Changing a minibinder against a SpoU-type methyltransferase

Our target is a tRNA/rRNA methyltransferase SpoU type domain-containing protein from Actinomycetes.

The target sequence: MERDATAWLQRQREVGSAIVGVELTEESIRLAGLAPARTRTVVVLGHEQTGIPPEALDLLGVAVEIPVIGHGASLNVAVAGSLVLYRLAGLS

The starting binder: DPSPGMPLLNFDLEFDEDGKVKEVRVIAFTDSEEIAKEIKKKADEAKAEAKKEAGSDSPLAFLLRLTKLISELMSLLNKGINAVLNPEGEEEEQ

Structure prediction before any mutation:
Amino acid sequence: MERDATAWLQRQREVGSAIVGVELTEESIRLAGLAPARTRTVVVLGHEQTGIPPEALDLLGVAVEIPVIGHGASLNVAVAGSLVLYRLAGLS
Amino acid sequence: DPSPGMPLLNFDLEFDEDGKVKEVRVIAFTDSEEIAKEIKKKADEAKAEAKKEAGSDSPLAFLLRLTKLISELMSLLNKGINAVLNPEGEEEEQ
């Protein structure tokens, strides 16, 4: 069990892993712009209320969003996370 | 004043030489050892079920199961963060 997500993410980045965050921000790219993964890749999902902490956001290589209309923010993260994982695994 | 564990859910994807997914690991950051055990248990159960279902799942069925798994794991993490932020919550108001 890791207690420091930022340190863990930084170690993954240092060994060459791509880091993809699922975050609803204006800096994110849309899912259609995300290429399937070809190298070891870490997908980061944030808490429904607090999102991805700023220190972890700074470590992302890319942030991906899926525009969703509705009120269930926590369901949006689970749906977005599953779609991002499906895309990165090359299953489209 | 140590930060409570950041409630991040991470999926670590490893690929074989053909570019296909070789391994998926679920890594959760929580300060609750009990919640971490439940997350690992659910992730292991989902992995075992995916092995049994290999080749028989439609893409939609697989996606729905993955979404349900992520939702369950996030709910467990939310229990940990809610306990830290509001250890004696009175109501489940928004």

Every structure and binding effect we discuss is computed, and none is measured.

We begin with I70->L, which is predicted to be very harmful to binding. In the starting design, I70 on the binder's second helix lies against target L45, A78, G81 and S82. With leucine, the model cannot place the binder reliably. The two side chains are the same size, so this spot may be sensitive to where the chain branches. We keep the starting design.

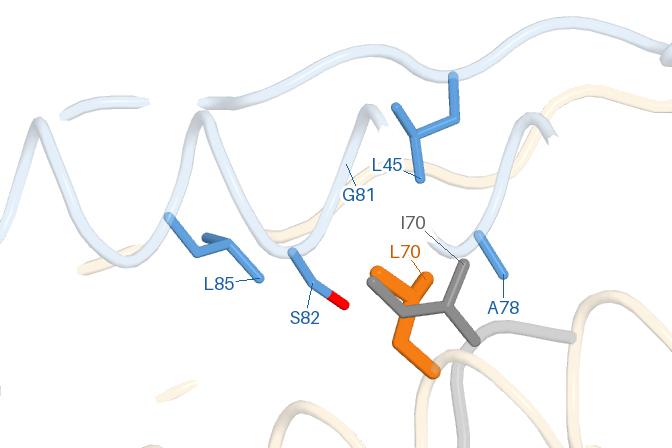
I70->L beside target L45, A78, G81 and S82, with the old side chain gray, the new one orange and target residues blue. In every panel, a dashed line is a polar contact in that particular model; only those that persist from model to model count as bonds in the text.

N10->Q + N82->H is predicted to make the binder much less potent than the best design so far. Binder N10, on the first strand, touches target W8, V42 and V44, while binder N82 has no lasting contact. The variant yields no trustworthy complex. A longer polar side chain may suit that greasy patch poorly, but we cannot separate the two changes.

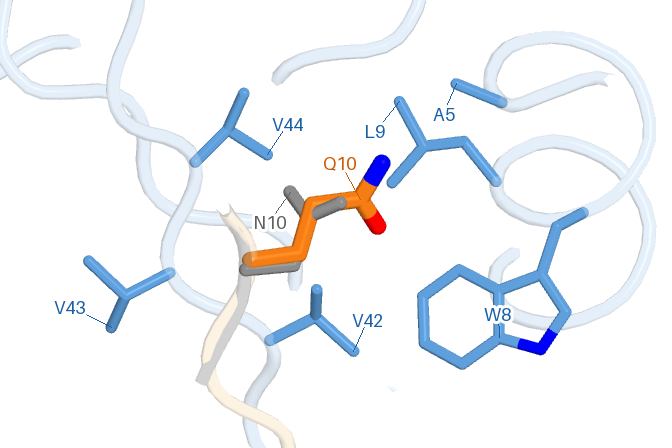
N10->Q near target W8, V42 and V44.

With F15->W + E33->P, the binder is expected to grip the target far worse. Binder F15, on the first strand, rests on target A37 and T39, and binder E33 sits in the first helix, without steady target contact. The modelled binding mode becomes uncertain. Tryptophan may be too bulky, or proline may disturb the helix.

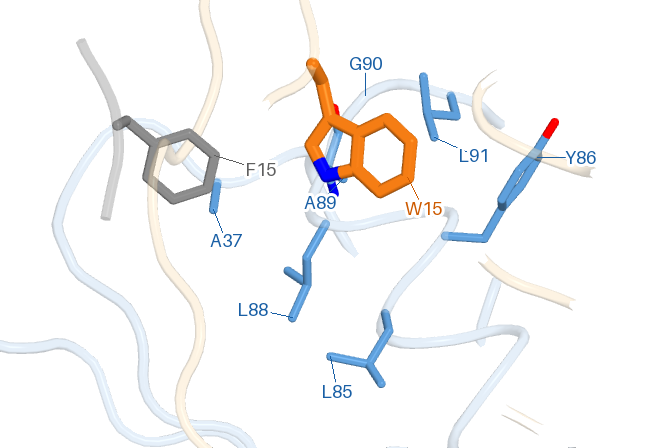
F15->W near target A37, L88 and A89, with the variant laid onto the earlier design's pose.

The binder with R25->W + P59->Y is a much weaker predicted hit. Binder R25, on the second strand, sits near the like-charged target R40, and binder P59, in the second helix, meets target Y86. Removing a repulsion sounds helpful, yet no convincing complex emerges. Either large ring could be hard to accommodate.

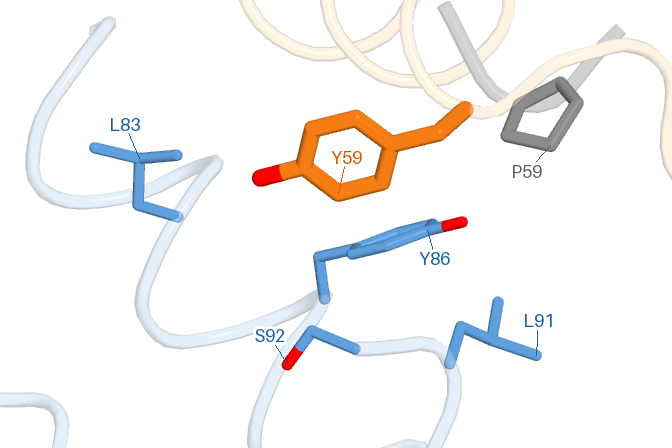
P59->Y near target L83, Y86 and L91.

Between the best design so far and the L8->I variant, the better predicted binder is the design we already have. L8, on the binder's first strand, touches target A5, V44 and P53. Isoleucine keeps the first two but loses P53, which may account for the drop in this setting.

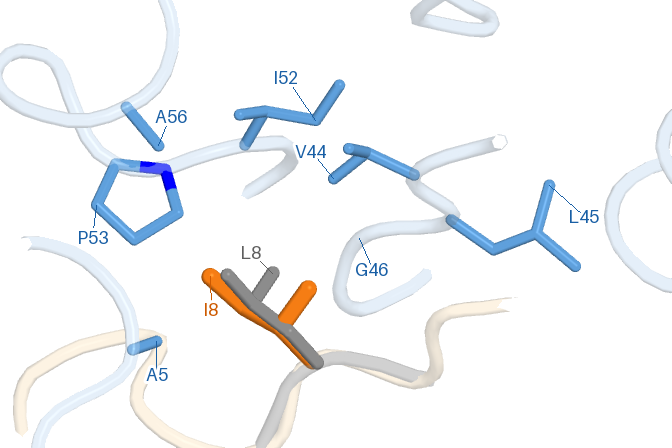
L8->I among target A5, V44 and P53.

If the binder undergoes P7->K + R25->T, its complex is predicted to form far less readily. Binder P7, in the loop before the first strand, leans on target H47, and the variant has no dependable placement. Lysine might loosen a loop that proline holds rigid. But both variants that replace binder R25 fare badly, so the arginine could matter despite its charge.

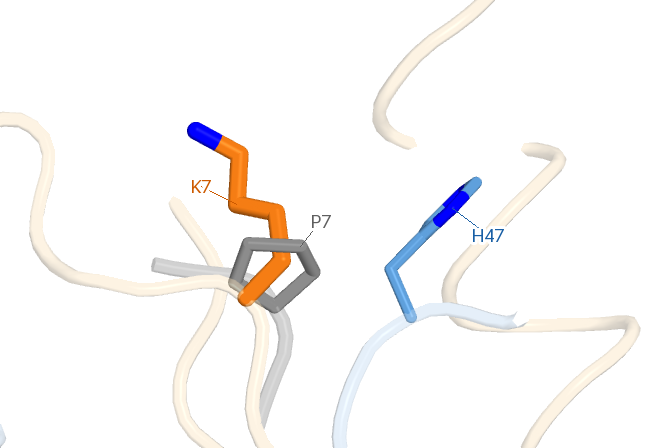
P7->K beside target H47.

For binding, N78->Q is predicted to be harmful. N78, in the binder's second helix, hydrogen bonds to target E48, whereas the longer glutamine bonds to target H47. Binder E14 gains a salt bridge to target R40, but binder I81 loses target H47 and binder L8 loses target V44. The new polar contacts apparently do not repay the losses.

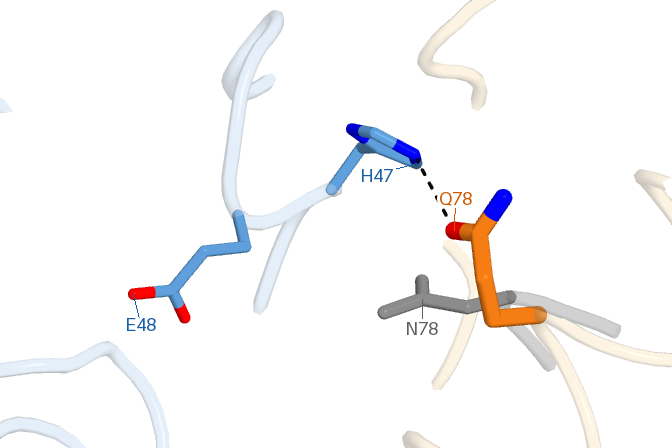
N78->Q with target H47 and E48.

L9->I + F11->M is expected to leave the binder far less potent. Binder L9 and F11 make backbone hydrogen bonds to target L45 and V43, pairing strand with strand. Both also touch target L45, and F11 reaches target L85. The model now finds no clear arrangement. Backbone bonding is still chemically possible, so altered side-chain packing is the likelier cause.

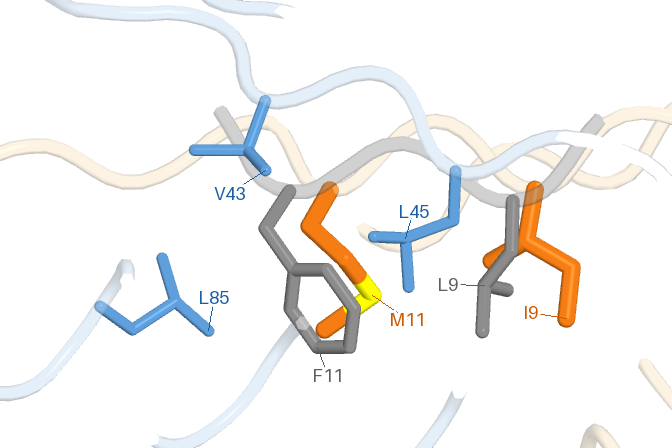
L9->I + F11->M near target V43, L45 and L85.

With F29->L + N78->P, the modelled grip is much worse. F29, on the binder's second strand, covers target E2, D4, A5 and W8, and binder N78 bonds to target E48. The variant cannot be positioned with confidence. It gives up both a broad ring and a hydrogen-bonding side chain, and either could matter.

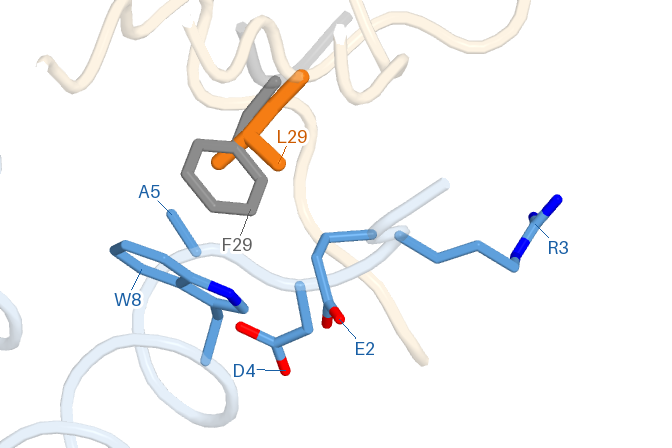
F29->L near target E2, D4, A5 and W8.

The binder with L8->R is a far weaker predicted hit. Leucine's contacts with target A5, V44 and P53 give way to an unresolved binding mode. That patch is nonpolar, so burying a long, charged side chain there is probably costly. Our starting design is still the best so far.

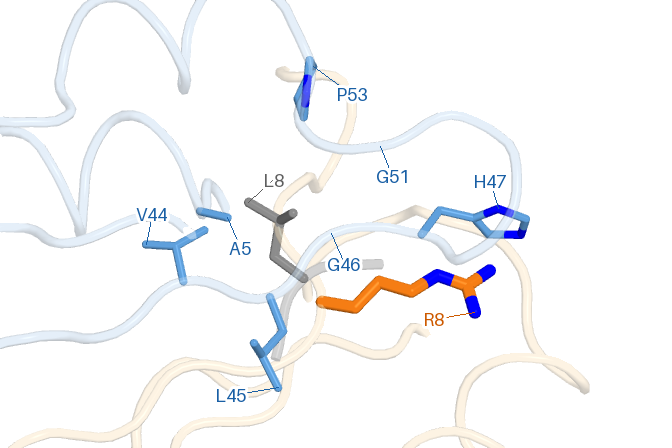
L8->R near target A5, V44 and P53.

Between the best design so far and the T67->I + E93->N variant, the better predicted binder is the variant. T67, in the binder's second helix, touches target A78 and V79 and hydrogen bonds to S82. Isoleucine sits against V79 and S82, with a backbone hydrogen bond to S82. Binder P59 gains a backbone bond to target Y86, while binder L9, L66 and I70 each lose a packing contact. Binder position 93 has no steady contact either way, so the more hydrophobic residue at 67 is the plausible cause, though it is not tested alone. We carry both changes forward.

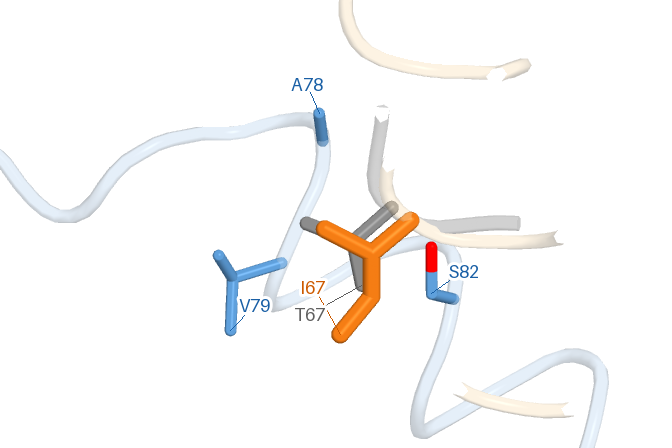
T67->I against target A78, V79 and S82.

If this new design undergoes L66->I + I70->K, the complex is predicted to form much less readily. Both binder residues touch target S82, and I70 also touches A78. The variant has no reliable fit. Lysine brings charge to a closely packed spot where even leucine fares badly, although the change at 66 may contribute.

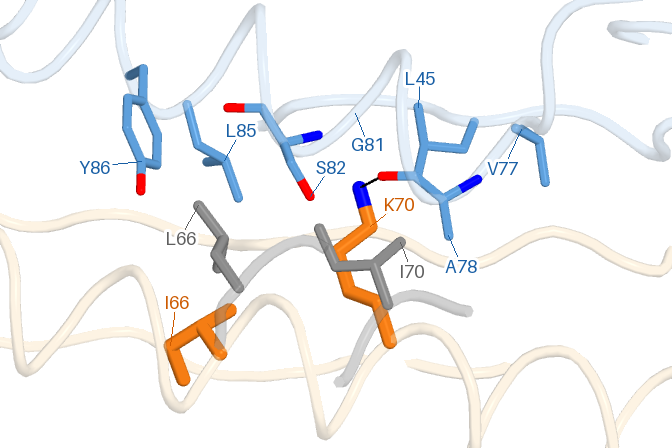
L66->I + I70->K near target A78, S82 and L85.

For binding, S71->P is predicted to be beneficial. Serine, in the binder's second helix, only grazes target A78, while proline settles against it. Nearby, binder L60 and L64 take over target L91 and Y86 from binder F62, and P59 loses its backbone bond. Binder E14 gains a salt bridge to target R40. Proline often disrupts helices, but here it may reseat this one to advantage. We keep it.

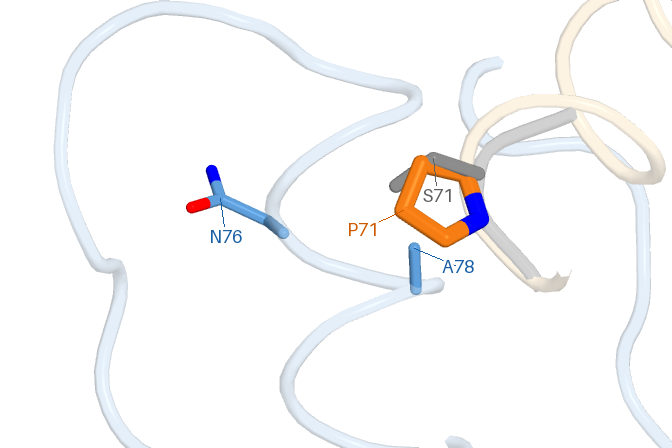
S71->P near target N76 and A78.

N10->V is predicted to make the binder more potent than the best design so far. By now binder N10 touches only target W8, and valine adds target V44. Binder D12 trades target V42 for W8, and the E14 salt bridge disappears. Valine is nonpolar and favors strands, which likely suits this patch better than an amide does. We keep this too.

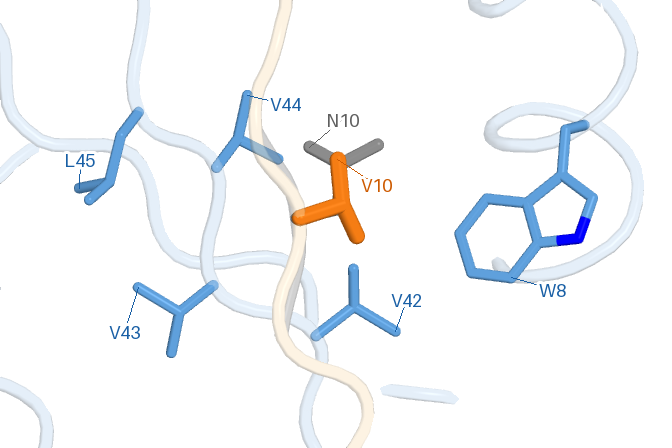
N10->V beside target W8, V42 and V44.

With F15->L + T30->D, the predicted grip is about the same. Binder F15 touches target A37, R38 and L88, and leucine exchanges L88 for T39. Binder loop position 30 loses a faint contact with target M1. Elsewhere, binder F29 and M74 gain contacts while V10 loses one. A ring seems dispensable at 15, but we do not adopt the pair.

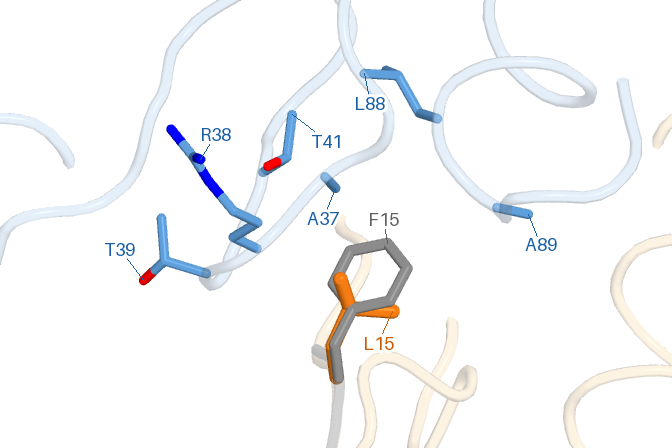
F15->L near target A37, R38, T39 and L88.

The binder with D31->S is a comparable predicted hit. Neither side chain at this binder loop position keeps contact with the target, which probably explains the indifference. D31 stays.

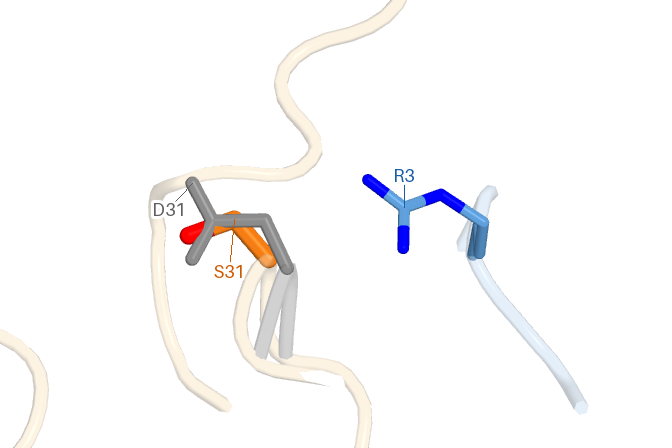
D31->S near target R3.

Between the best design so far and the E14->G variant, neither is the better predicted binder. E14, on the binder's first strand, lies against target R40, which glycine hardly reaches. Binder E23 forms a salt bridge to R40 and binder N78 bonds to target E48, perhaps offsetting this and the packing lost at binder D12 and I70. E14 stays.

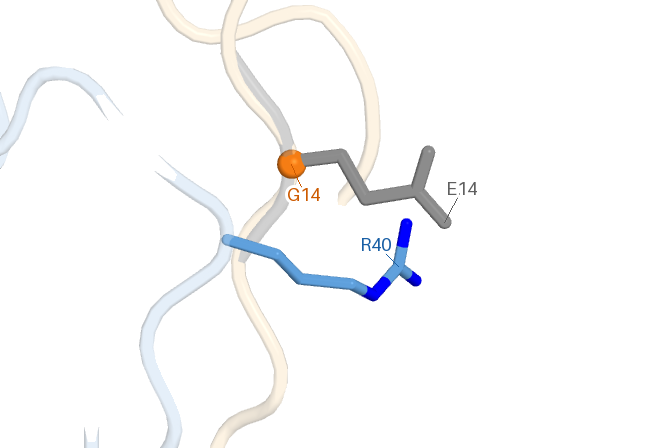
E14->G beside target R40.

If the binder now undergoes L8->I, its complex is predicted to form about as readily. This time isoleucine keeps leucine's contacts with target V44 and P53 and adds A5, while binder V10 loses V44. The same change hurt earlier, when P53 was lost, so its effect seems to depend on the surrounding design. We retain leucine.

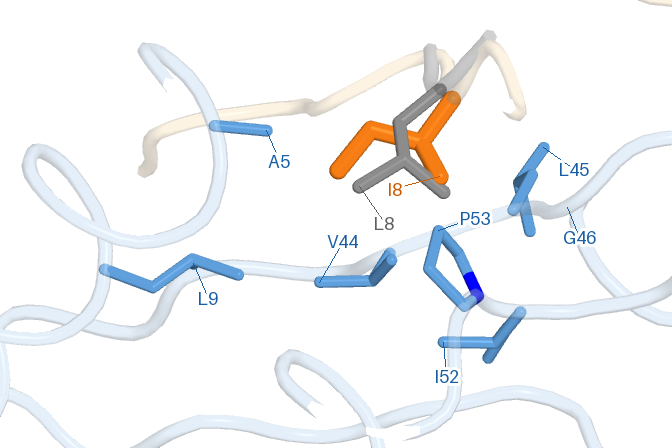
L8->I among target A5, V44 and P53.

The best design overall carries N10->V + T67->I + S71->P + E93->N. It is predicted to bind far better than the start, with a confidently modelled interface.

Its sequence: DPSPGMPLLVFDLEFDEDGKVKEVRVIAFTDSEEIAKEIKKKADEAKAEAKKEAGSDSPLAFLLRLIKLIPELMSLLNKGINAVLNPEGEEENQ

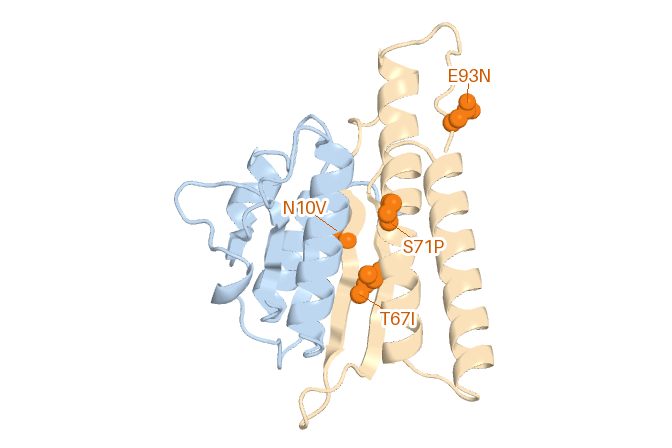
The final complex, with the target pale blue, the binder pale orange and side chains that differ from the start as orange spheres.

So what does this target want? The predictions favor a binder strand whose L9, F11 and L13 pair by backbone hydrogen bonds with target L45, V43 and T41. Along it, they favor leucine or, in the right setting, isoleucine at 8 facing target V44 and P53, valine at 10 facing W8 and V44, and a nonpolar residue at 15. Binder D12 supplies a salt bridge to target R40, and binder I27 and F29 cover target W8.

On the second helix, the favored binder has isoleucine at 67 and 70 against target S82 and its neighbors, proline at 71 on target A78, and asparagine at 78 by target H47 and E48. Binder positions 14 and 31 look tolerant.

The predictions argue against arginine at binder position 8, leucine at 70 and glutamine at 78. With less certainty, because those changes come in pairs, they also discourage charge at 70, larger rings at 15 or 59, and replacing P7, L9, F11, R25 or F29.